Designing a nanobody against an Albimonas PA14 domain protein

The target is a PA14 domain-containing protein from Albimonas, and the sequence used here may be a single domain of it.

Target sequence: MRRQVAAALLALGAVWASGAWTEAAAEVLTRADPQPEGLKPGLEVRYVYPPDVRFLNQIDGLKGNAQLGEPLVGFDYPDTAPGQKALTSQAAEKVAAYIKGYIHFEKAGKWKVRLQSNDGVRLHIGGVNVYEHDGRHGCMTMGWKDEYEVPEPGWYELEATWFQRLSTSCLLMEWAGPGEDFDWTPNEAFGH

Starting nanobody sequence: QVQLQESGGGLVQPGGSLTLSCAASGYDFDLYSSGWFRQAPGKENEGVAAISRSGKSTTYADSVKGRFTISRDNAKDTVYLRMNSLKPEDTAIYYCASWRGNRFSKGTNAYWGQGTQVTVSS

In silico complex, binder last:
């Protein structure tokens, strides 16, 4: 009786498991509603300076302590030399940042995004985790995670959490619109 | 070894045309923005034109808009500046540069070429 029941379940499972391949639908970004007006250029950033960050989950509870910094111009911070301050912060090392604002997509369709970061970063756009590269690492990208559907042109909410620990830092963004090659995400695409 | 090498400069009469080329080697050119800068005698270095990694976005100094065209060929690791309707005021040493990210500003780390002379004189 137990082998017959297992055989029947396996036969039904095999039929479903051998079904036709379908590609997963692209996850849809939620357009900001209402659309923001009168945005200032760039992104709002807040900083904390914890002594020993190696992973993003170590700073998720520190956001309430973060102090407002000068806005970022965008994700446009290539590798520093040692001793250069990270992003717009007051320090070259042991910096964590909480970034928020909006990103503007010029056209609907399937978009790819990726970051280059040193050290770890998490990015949400339109309510979706579109990129994450946690841990300590040099200025590099994990590549693009997936295609994401932008249903309409306009502003989409953006949130990022980033940290750097020692020596150098970077934070850059690349995007590719429908049918386009990757380019640096223009600073004009950001507002807060 | 990173190298940017400009070519195509020379002497030309007012109203003439030149095309500058900048051949890149020793780095991943496709990951860099590129641009042209110039320094005239007795003047500071100024940005002339910039182009994004894919070539989709370009910017120009007001003094050259409509006369100069920047382009790039990532298959050849080369950036170009087509200069039309040249004026004596365009006389300068022209430099190409490459940098990561969008902005070129004071403090941007960039790779630089050695420069090529453009002289516009009758």
């Amino acid at each position: 009786m137990r082998r017959q029941v297992a055989a029947a379940l396996l036969a039904l499972g095999a039929v479903w498991a051998s079904g036709a391949w379908t590609e997963a639908a692209a996850e849809v970004l939620t357009r900001a509603d209402p659309q923001p007006e009168g945005l200032k250029p760039g992104l709002e950033v807040r900083y904390v300076y914890p002594p020993d960050v190696r992973f993003l989950n170590q700073i998720d509870g520190l956001k309430g302590n973060a102090q407002l910094g000068e806005p970022l111009v965008g994700f446009d911070y290539p590798d520093t030399a040692p001793g250069q301050k990270a992003l717009t912060s007051q320090a070259a090392e042991k910096v964590a940042a909480y970034i928020k604002g909006y990103i503007h997509f010029e056209k609907a369709g399937k978009w790819k995004v990726r970051l280059q970061s040193n050290d770890g970063v998490r990015l949400h756009i339109g309510g979706v985790n579109v990129y994450e590269h946690d841990g300590r690492h040099g200025c590099m990208t994990m590549g693009w995670k997936d295609e994401y559907e932008v249903p309409e042109p306009g502003w989409y909410e953006l949130e990022a959490t980033w940290f750097q620990r020692l020596s150098t830092s970077c934070l850059l963004m690349e995007w590719a619109g429908p049918g386009e090659d990757f380019d640096w995400t223009p600073n004009e695409a950001f507002g807060h | 070894q990173v190298q940017l090498q400009e070519s195509g400069g020379g002497l030309v009469q007012p109203g003439g045309s030149l095309t500058l080329s900048c051949a890149a080697s020793g780095y991943d050119f496709d990951l860099y923005s590129s641009g042209w800068f110039r320094q005239a005698p007795g003047k500071e270095n100024e940005g002339v034109a910039a182009i994004s990694r894919s070539g989709k976005s370009t910017t120009y100094a007001d003094s050259v808009k409509g006369r100069f065209t920047i382009s790039r060929d990532n298959a050849k690791d080369t950036v170009y500046l087509r200069m039309n309707s040249l004026k004596p005021e365009d006389t300068a040493i022209y430099y190409c540069a490459s940098w990561r990210g969008n902005r070129f500003s004071k403090g941007t780390n960039a790779y630089w070429g050695q420069g090529t002379q453009v002289t516009v004189s009758s």

The site lies mostly on target loops, including Val73, Asp76 to Asp79 and Glu180 to Pro186, with Arg114, Gln116, Leu172 and Glu174 on strands. It mixes acidic side chains with hydrophobic ones such as Trp184. The starting nanobody meets it mainly through its CDR2 and CDR3 loops. Numbering runs sequentially along each chain and follows no antibody scheme.

All structures and binding outcomes here come from computation, so none is an experimental result. Each variant is built on the working design, the best one up to that point, and compared with it.

1. What happens with phenylalanine in place of Ser54, in the binder's CDR2? The variant comes out about level in the prediction. Serine hydrogen-bonds to the target's Asp183 through both side chain and backbone, and packs against it. Phenylalanine keeps only the backbone bond and rests on the target's Asp181. Elsewhere, new contacts appear, including a hydrogen bond from binder Ser33 to target Trp184. Gains and losses seem to cancel, and the working design is unchanged.

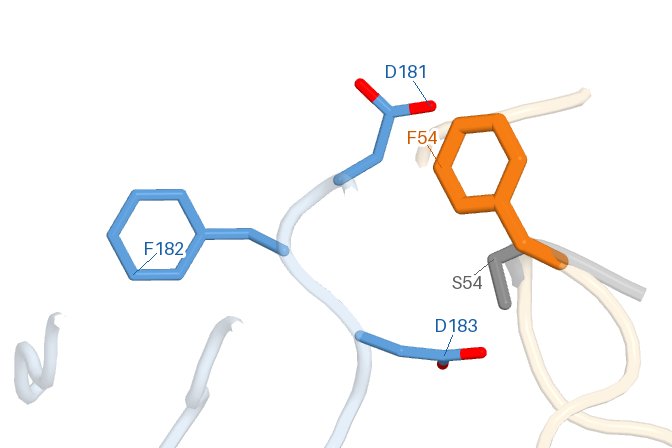
Phenylalanine in place of Ser54, with the old side chain in gray, the new one in orange and the target's Asp181, Phe182 and Asp183 in blue. The close-ups each come from a single predicted structure, whose polar contacts are dashed; the text follows the consensus of the predictions, so the two can differ.

2. How does the binder fare with isoleucine in place of Tyr32, in CDR1? It comes out far behind in the prediction. Tyrosine only grazes the target's Trp184, yet with isoleucine the binder cannot be placed reliably on the target. So light a contact does not explain the loss; the aromatic ring may support the binder's own loops. Tyr32 stays.

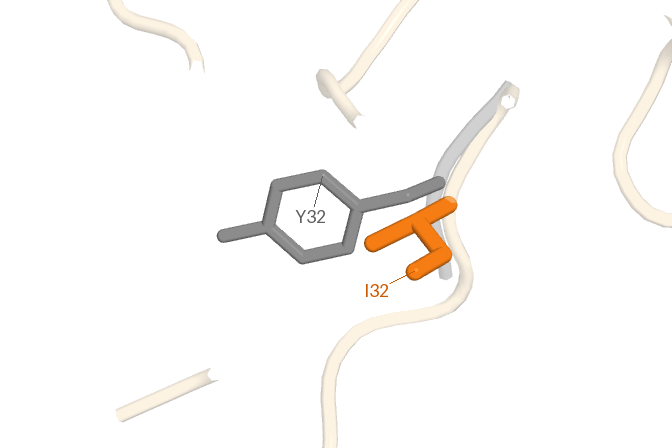
Isoleucine in place of Tyr32, with no target residue near enough to be drawn.

3. What does isoleucine in place of Arg103 do in CDR3? This variant comes out behind in the prediction and is set aside. Arginine lies against the target's Val73 and makes a backbone hydrogen bond to its Asp76. Isoleucine keeps the bond but loses Val73. Although hydrophobic, it is probably too short to reach the valine, and it gives up a positive charge beside an acidic loop.

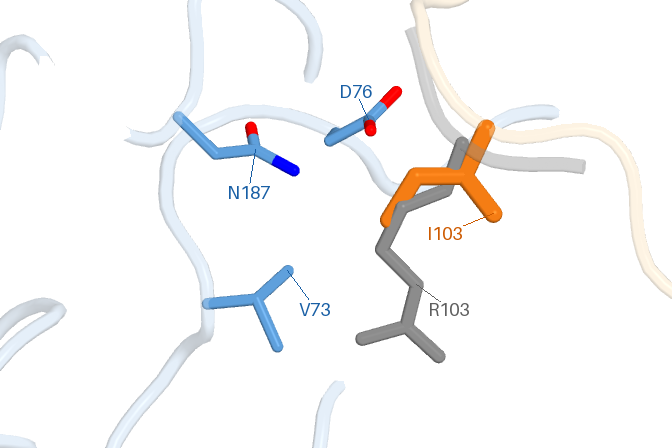
Isoleucine in place of Arg103, shown with the target's Val73, Asp76 and Asn187.

4. What follows from aspartate in place of each of Ser52, Ser54 and Asn102, together with glutamine in place of Gly101? In the prediction the combination comes out far behind, with no dependable binding position, and is dropped. In the working design both serines hydrogen-bond to the target's Asp183, Asn102 bonds to its Asp76 and the backbone of its Thr185, and Gly101 makes only light contact. Acidic side chains beside target aspartates could well be repelled, but no single edit can be blamed.

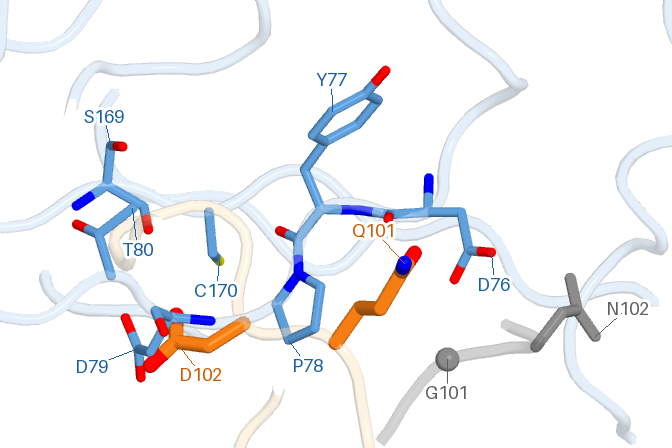
Glutamine in place of Gly101 and aspartate in place of Asn102, laid onto the earlier design's pose near the target's Asp76, Tyr77, Pro78 and Asp79.

5. What about glutamate in place of Gly101 alone? The prediction has it coming out far behind. This CDR3 glycine brushes the target's Asp76, Leu172 and Trp184, whereas the glutamate variant finds no convincing fit. Charge, bulk or the loss of glycine's backbone flexibility could each be responsible. The working design keeps its glycine.

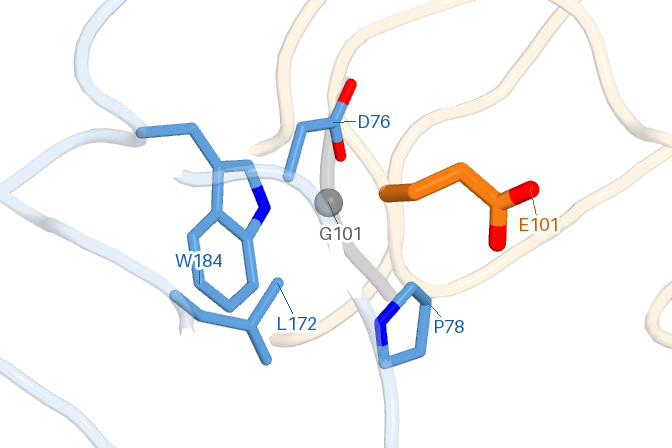
Glutamate in place of Gly101, among the target's Asp76, Pro78, Leu172 and Trp184.

6. How do phenylalanine in place of Leu31, glycine in place of both Ser52 and Ser54, and histidine in place of Arg100 work together? They come out far behind in the prediction, leaving the binder's placement uncertain, and are not kept. Beforehand, Leu31 skims the target's Trp184, while Arg100 packs against it and hydrogen-bonds to the target's Gln116. The glycines remove the hydroxyls that bond to the target's Asp183, and histidine may lack arginine's reach, but these effects cannot be separated here.

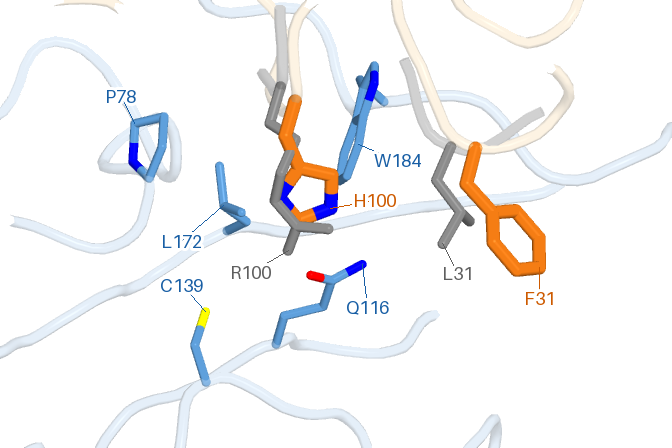
Histidine in place of Arg100 and phenylalanine in place of Leu31, with the target's Pro78, Gln116, Cys139, Leu172 and Trp184.

7. What is the effect of alanine in place of Ser54? The variant comes out ahead in the prediction and becomes the working design. Alanine loses serine's side-chain hydrogen bond to the target's Asp183 but keeps the backbone bond and the packing. Binder Ser33 gains a hydrogen bond to target Trp184, and binder Lys56 a backbone bond to Asp183. The hydroxyl thus appears dispensable, as phenylalanine also suggests, and a methyl group may let the loop settle around the aspartate better than a bulky ring does.

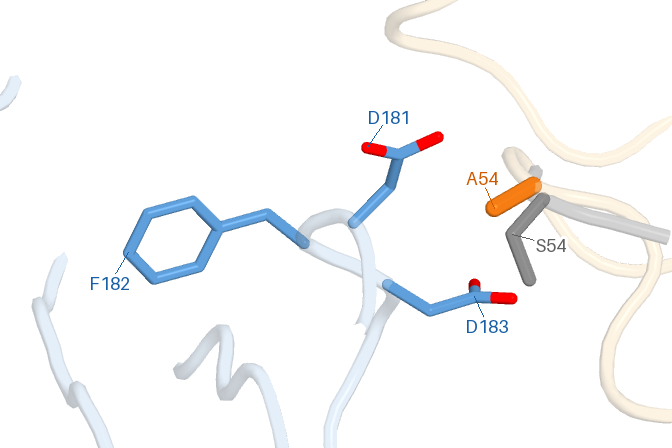
Alanine in place of Ser54, beside the target's Asp181, Phe182 and Asp183.

8. What happens nearby, with glycine in place of Ser52? This edit comes out far behind in the prediction. Serine's hydrogen bond to the target's Asp183 gives way to a faint touch, and the backbone bond from binder Lys56 to that aspartate disappears too. Unlike the hydroxyl at 54, this one seems to organize CDR2 around Asp183. Its loss may also contribute in variants 4 and 6. Ser52 is retained.

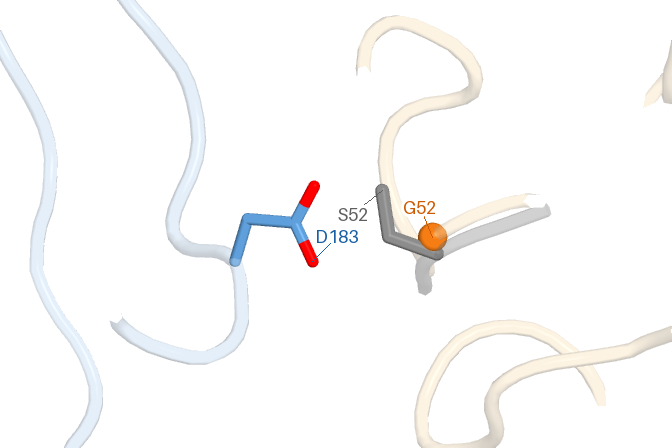
Glycine in place of Ser52, next to the target's Asp183.

9. How does glutamine in place of Leu31 affect CDR1? It comes out ahead in the prediction and joins Ala54 in the working design. Leucine makes glancing contact with the target's Trp184, and glutamine does the same with both Trp184 and Gln116. The clearer changes are in CDR2, where binder Gly55 gains a backbone hydrogen bond to the target's Asp183 and binder Lys56 packs against that residue. The benefit may be indirect, since glutamine's own contacts explain little.

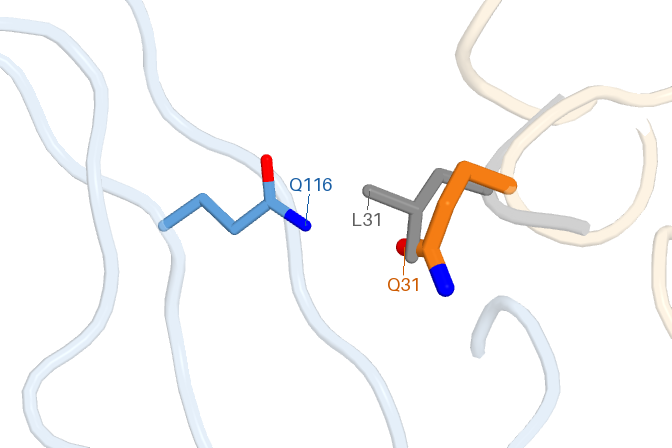
Glutamine in place of Leu31, shown with the target's Gln116.

10. What comes of asparagine in place of Gly101? The variant comes out far behind in the prediction and is discarded. Where glycine makes only light contact, asparagine hydrogen-bonds to the target's Asp76, packs against its Pro78 and forms a backbone bond to its Trp184. These added contacts do not account for the result. Accommodating the side chain may strain CDR3 by more than they repay.

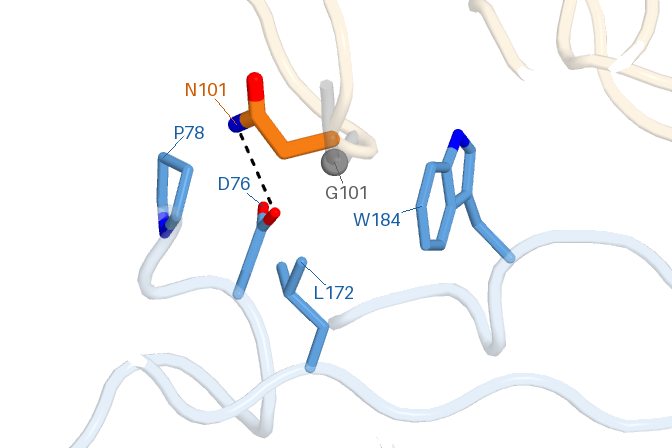
Asparagine in place of Gly101, with the target's Asp76, Pro78, Leu172 and Trp184.

11. And isoleucine in place of Gly101? It too comes out far behind in the prediction, with no reliable placement. A hydrophobic side chain might seem suited to the target's Leu172 and Trp184, which glycine brushes, but branching next to the backbone demands room and restricts the loop's shape. Either could be the obstacle, and glycine stays.

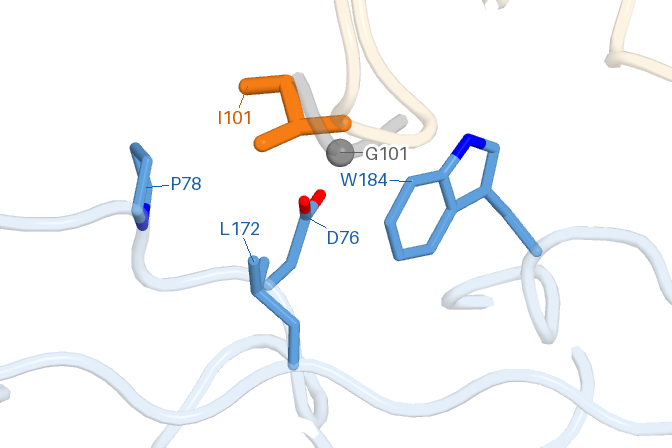
Isoleucine in place of Gly101, near the target's Asp76, Pro78, Leu172 and Trp184.

12. What does arginine in place of Gly101 bring? Far behind is where this variant comes out in the prediction, and it is not adopted. Arginine could in principle pair with the target's Asp76, but glycine's light contacts are replaced by no settled arrangement. Since both charges fare badly here, charge alone is an unlikely explanation.

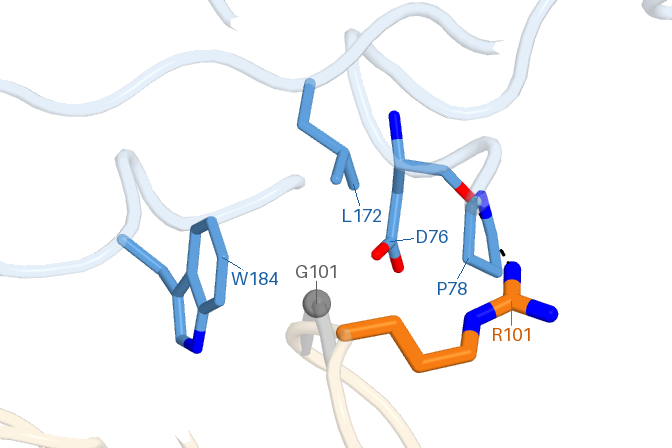
Arginine in place of Gly101, drawn with the target's Asp76, Pro78, Leu172 and Trp184.

13. How does leucine in place of Gly101 compare? The prediction again has the variant coming out far behind, with its position on the target unresolved, so the working design stands. Leucine branches farther from the backbone than isoleucine, but that brings no rescue. The common thread is probably that this spot beside the target's Trp184 has no room for these side chains, or needs a backbone shape that glycine adopts most easily.

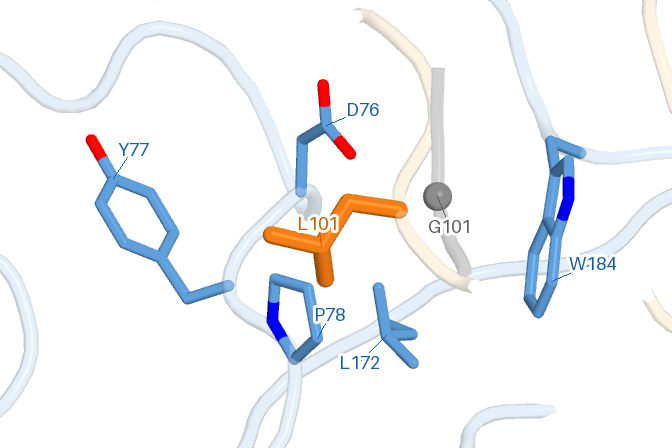
Leucine in place of Gly101, laid onto the earlier design's pose by the target's Asp76, Tyr77, Pro78, Leu172 and Trp184.

14. What results from arginine in place of Asn102, in CDR3? The edit comes out far behind in the prediction and is left out. Asparagine spans two target loops, making a backbone hydrogen bond to Asp76 while packing against Trp184 and bonding to the backbone of Thr185. Arginine keeps the Asp76 bond but trades the rest for packing on the target's Pro186 and a salt bridge with its Glu188. Binder Lys56 also stops packing against target Asp183. The short amide's bond to the target backbone seems worth more than the new charge pair.

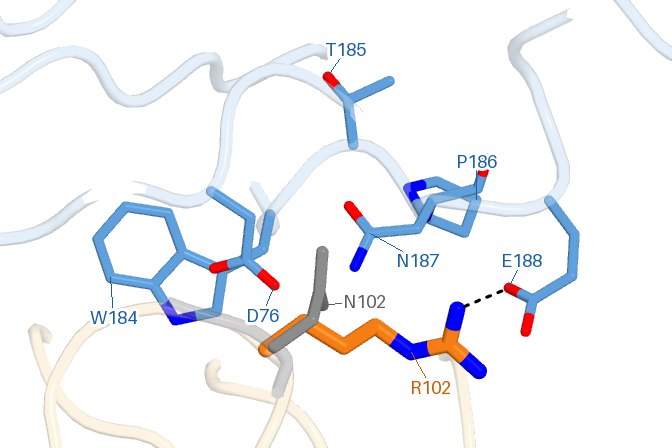
Arginine in place of Asn102, with the target's Asp76, Trp184, Thr185, Pro186 and Glu188.

15. What happens with phenylalanine in place of Gln31, serine in place of Arg53, arginine in place of Ser57 and valine in place of Ser105? Together they come out ahead in the prediction, and all are carried forward. Phe31 exchanges glutamine's light touches for packing against the target's Arg114 and Thr141. Ser53 gives up a salt bridge with the target's Glu174, but removes a positive charge close to Arg114 and adds a side-chain hydrogen bond to the target's Asp183, keeping its backbone bond there and its packing on Trp184. Arg57 reaches the target's Pro186, where serine had no lasting contact, while position 105 has none before or after. Binder Arg100 gains packing on target Leu172 and Trp184, and binder Asn102 shifts its packing from Trp184 to Asp76. Better packing and less repulsion are plausible reasons, though no edit can be credited alone.

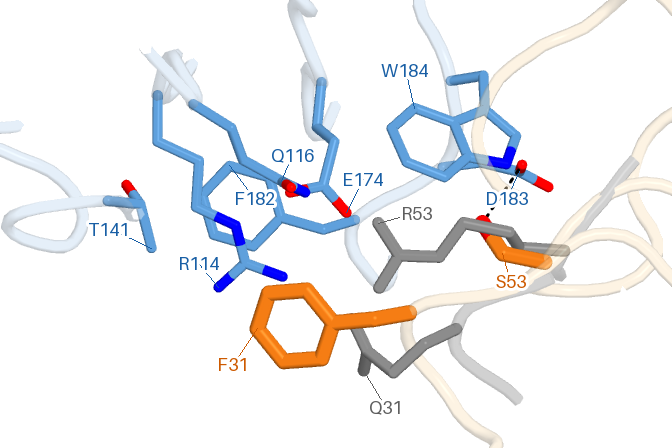
Serine in place of Arg53 and phenylalanine in place of Gln31, with target residues including Arg114, Thr141, Glu174, Asp183 and Trp184.

The best design overall is variant 15, which differs from the start by Phe31, Ser53, Ala54, Arg57 and Val105. It comes out far ahead of the starting nanobody in the prediction, and its interface is modelled with confidence.

Final nanobody sequence: QVQLQESGGGLVQPGGSLTLSCAASGYDFDFYSSGWFRQAPGKENEGVAAISSAGKRTTYADSVKGRFTISRDNAKDTVYLRMNSLKPEDTAIYYCASWRGNRFVKGTNAYWGQGTQVTVSS

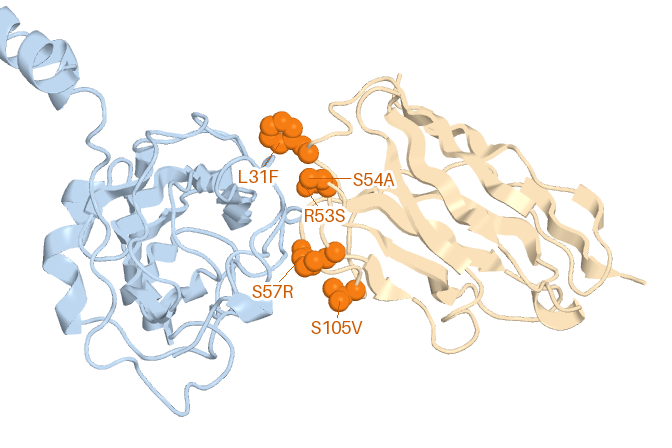
The whole final complex, with the target in pale blue, the binder in pale orange and the side chains that differ from the start as orange spheres.

What this target wants, as far as the predictions show, is a CDR2 wrapped around its Asp183. They favor serine at binder position 52, alanine at 54, and backbone hydrogen bonds from positions 53 to 56, with Lys56 also pairing with the target's Glu180. The target's Trp184 is a second focus, met by binder Ser33, Ser53 and Arg100, the last also bonding to target Gln116. In CDR3 the predictions favor glycine at 101, asparagine at 102 to reach the target's Thr185 backbone, and arginine at 103, which in the final design packs against target Val73 and forms a salt bridge with Asp76. Phe31, Ser53, Arg57 and Val105 are supported only as a group.

The predictions disfavor every side chain tried at binder position 101, removal of the Ser52 hydroxyl, isoleucine at 32 or 103, and arginine at 102. Adding several acidic residues opposite the target's aspartates also looks unpromising, though the evidence comes from a combined variant. Extra contacts alone do not ensure better predicted binding, and a residue that hardly meets the target can still be important to keep.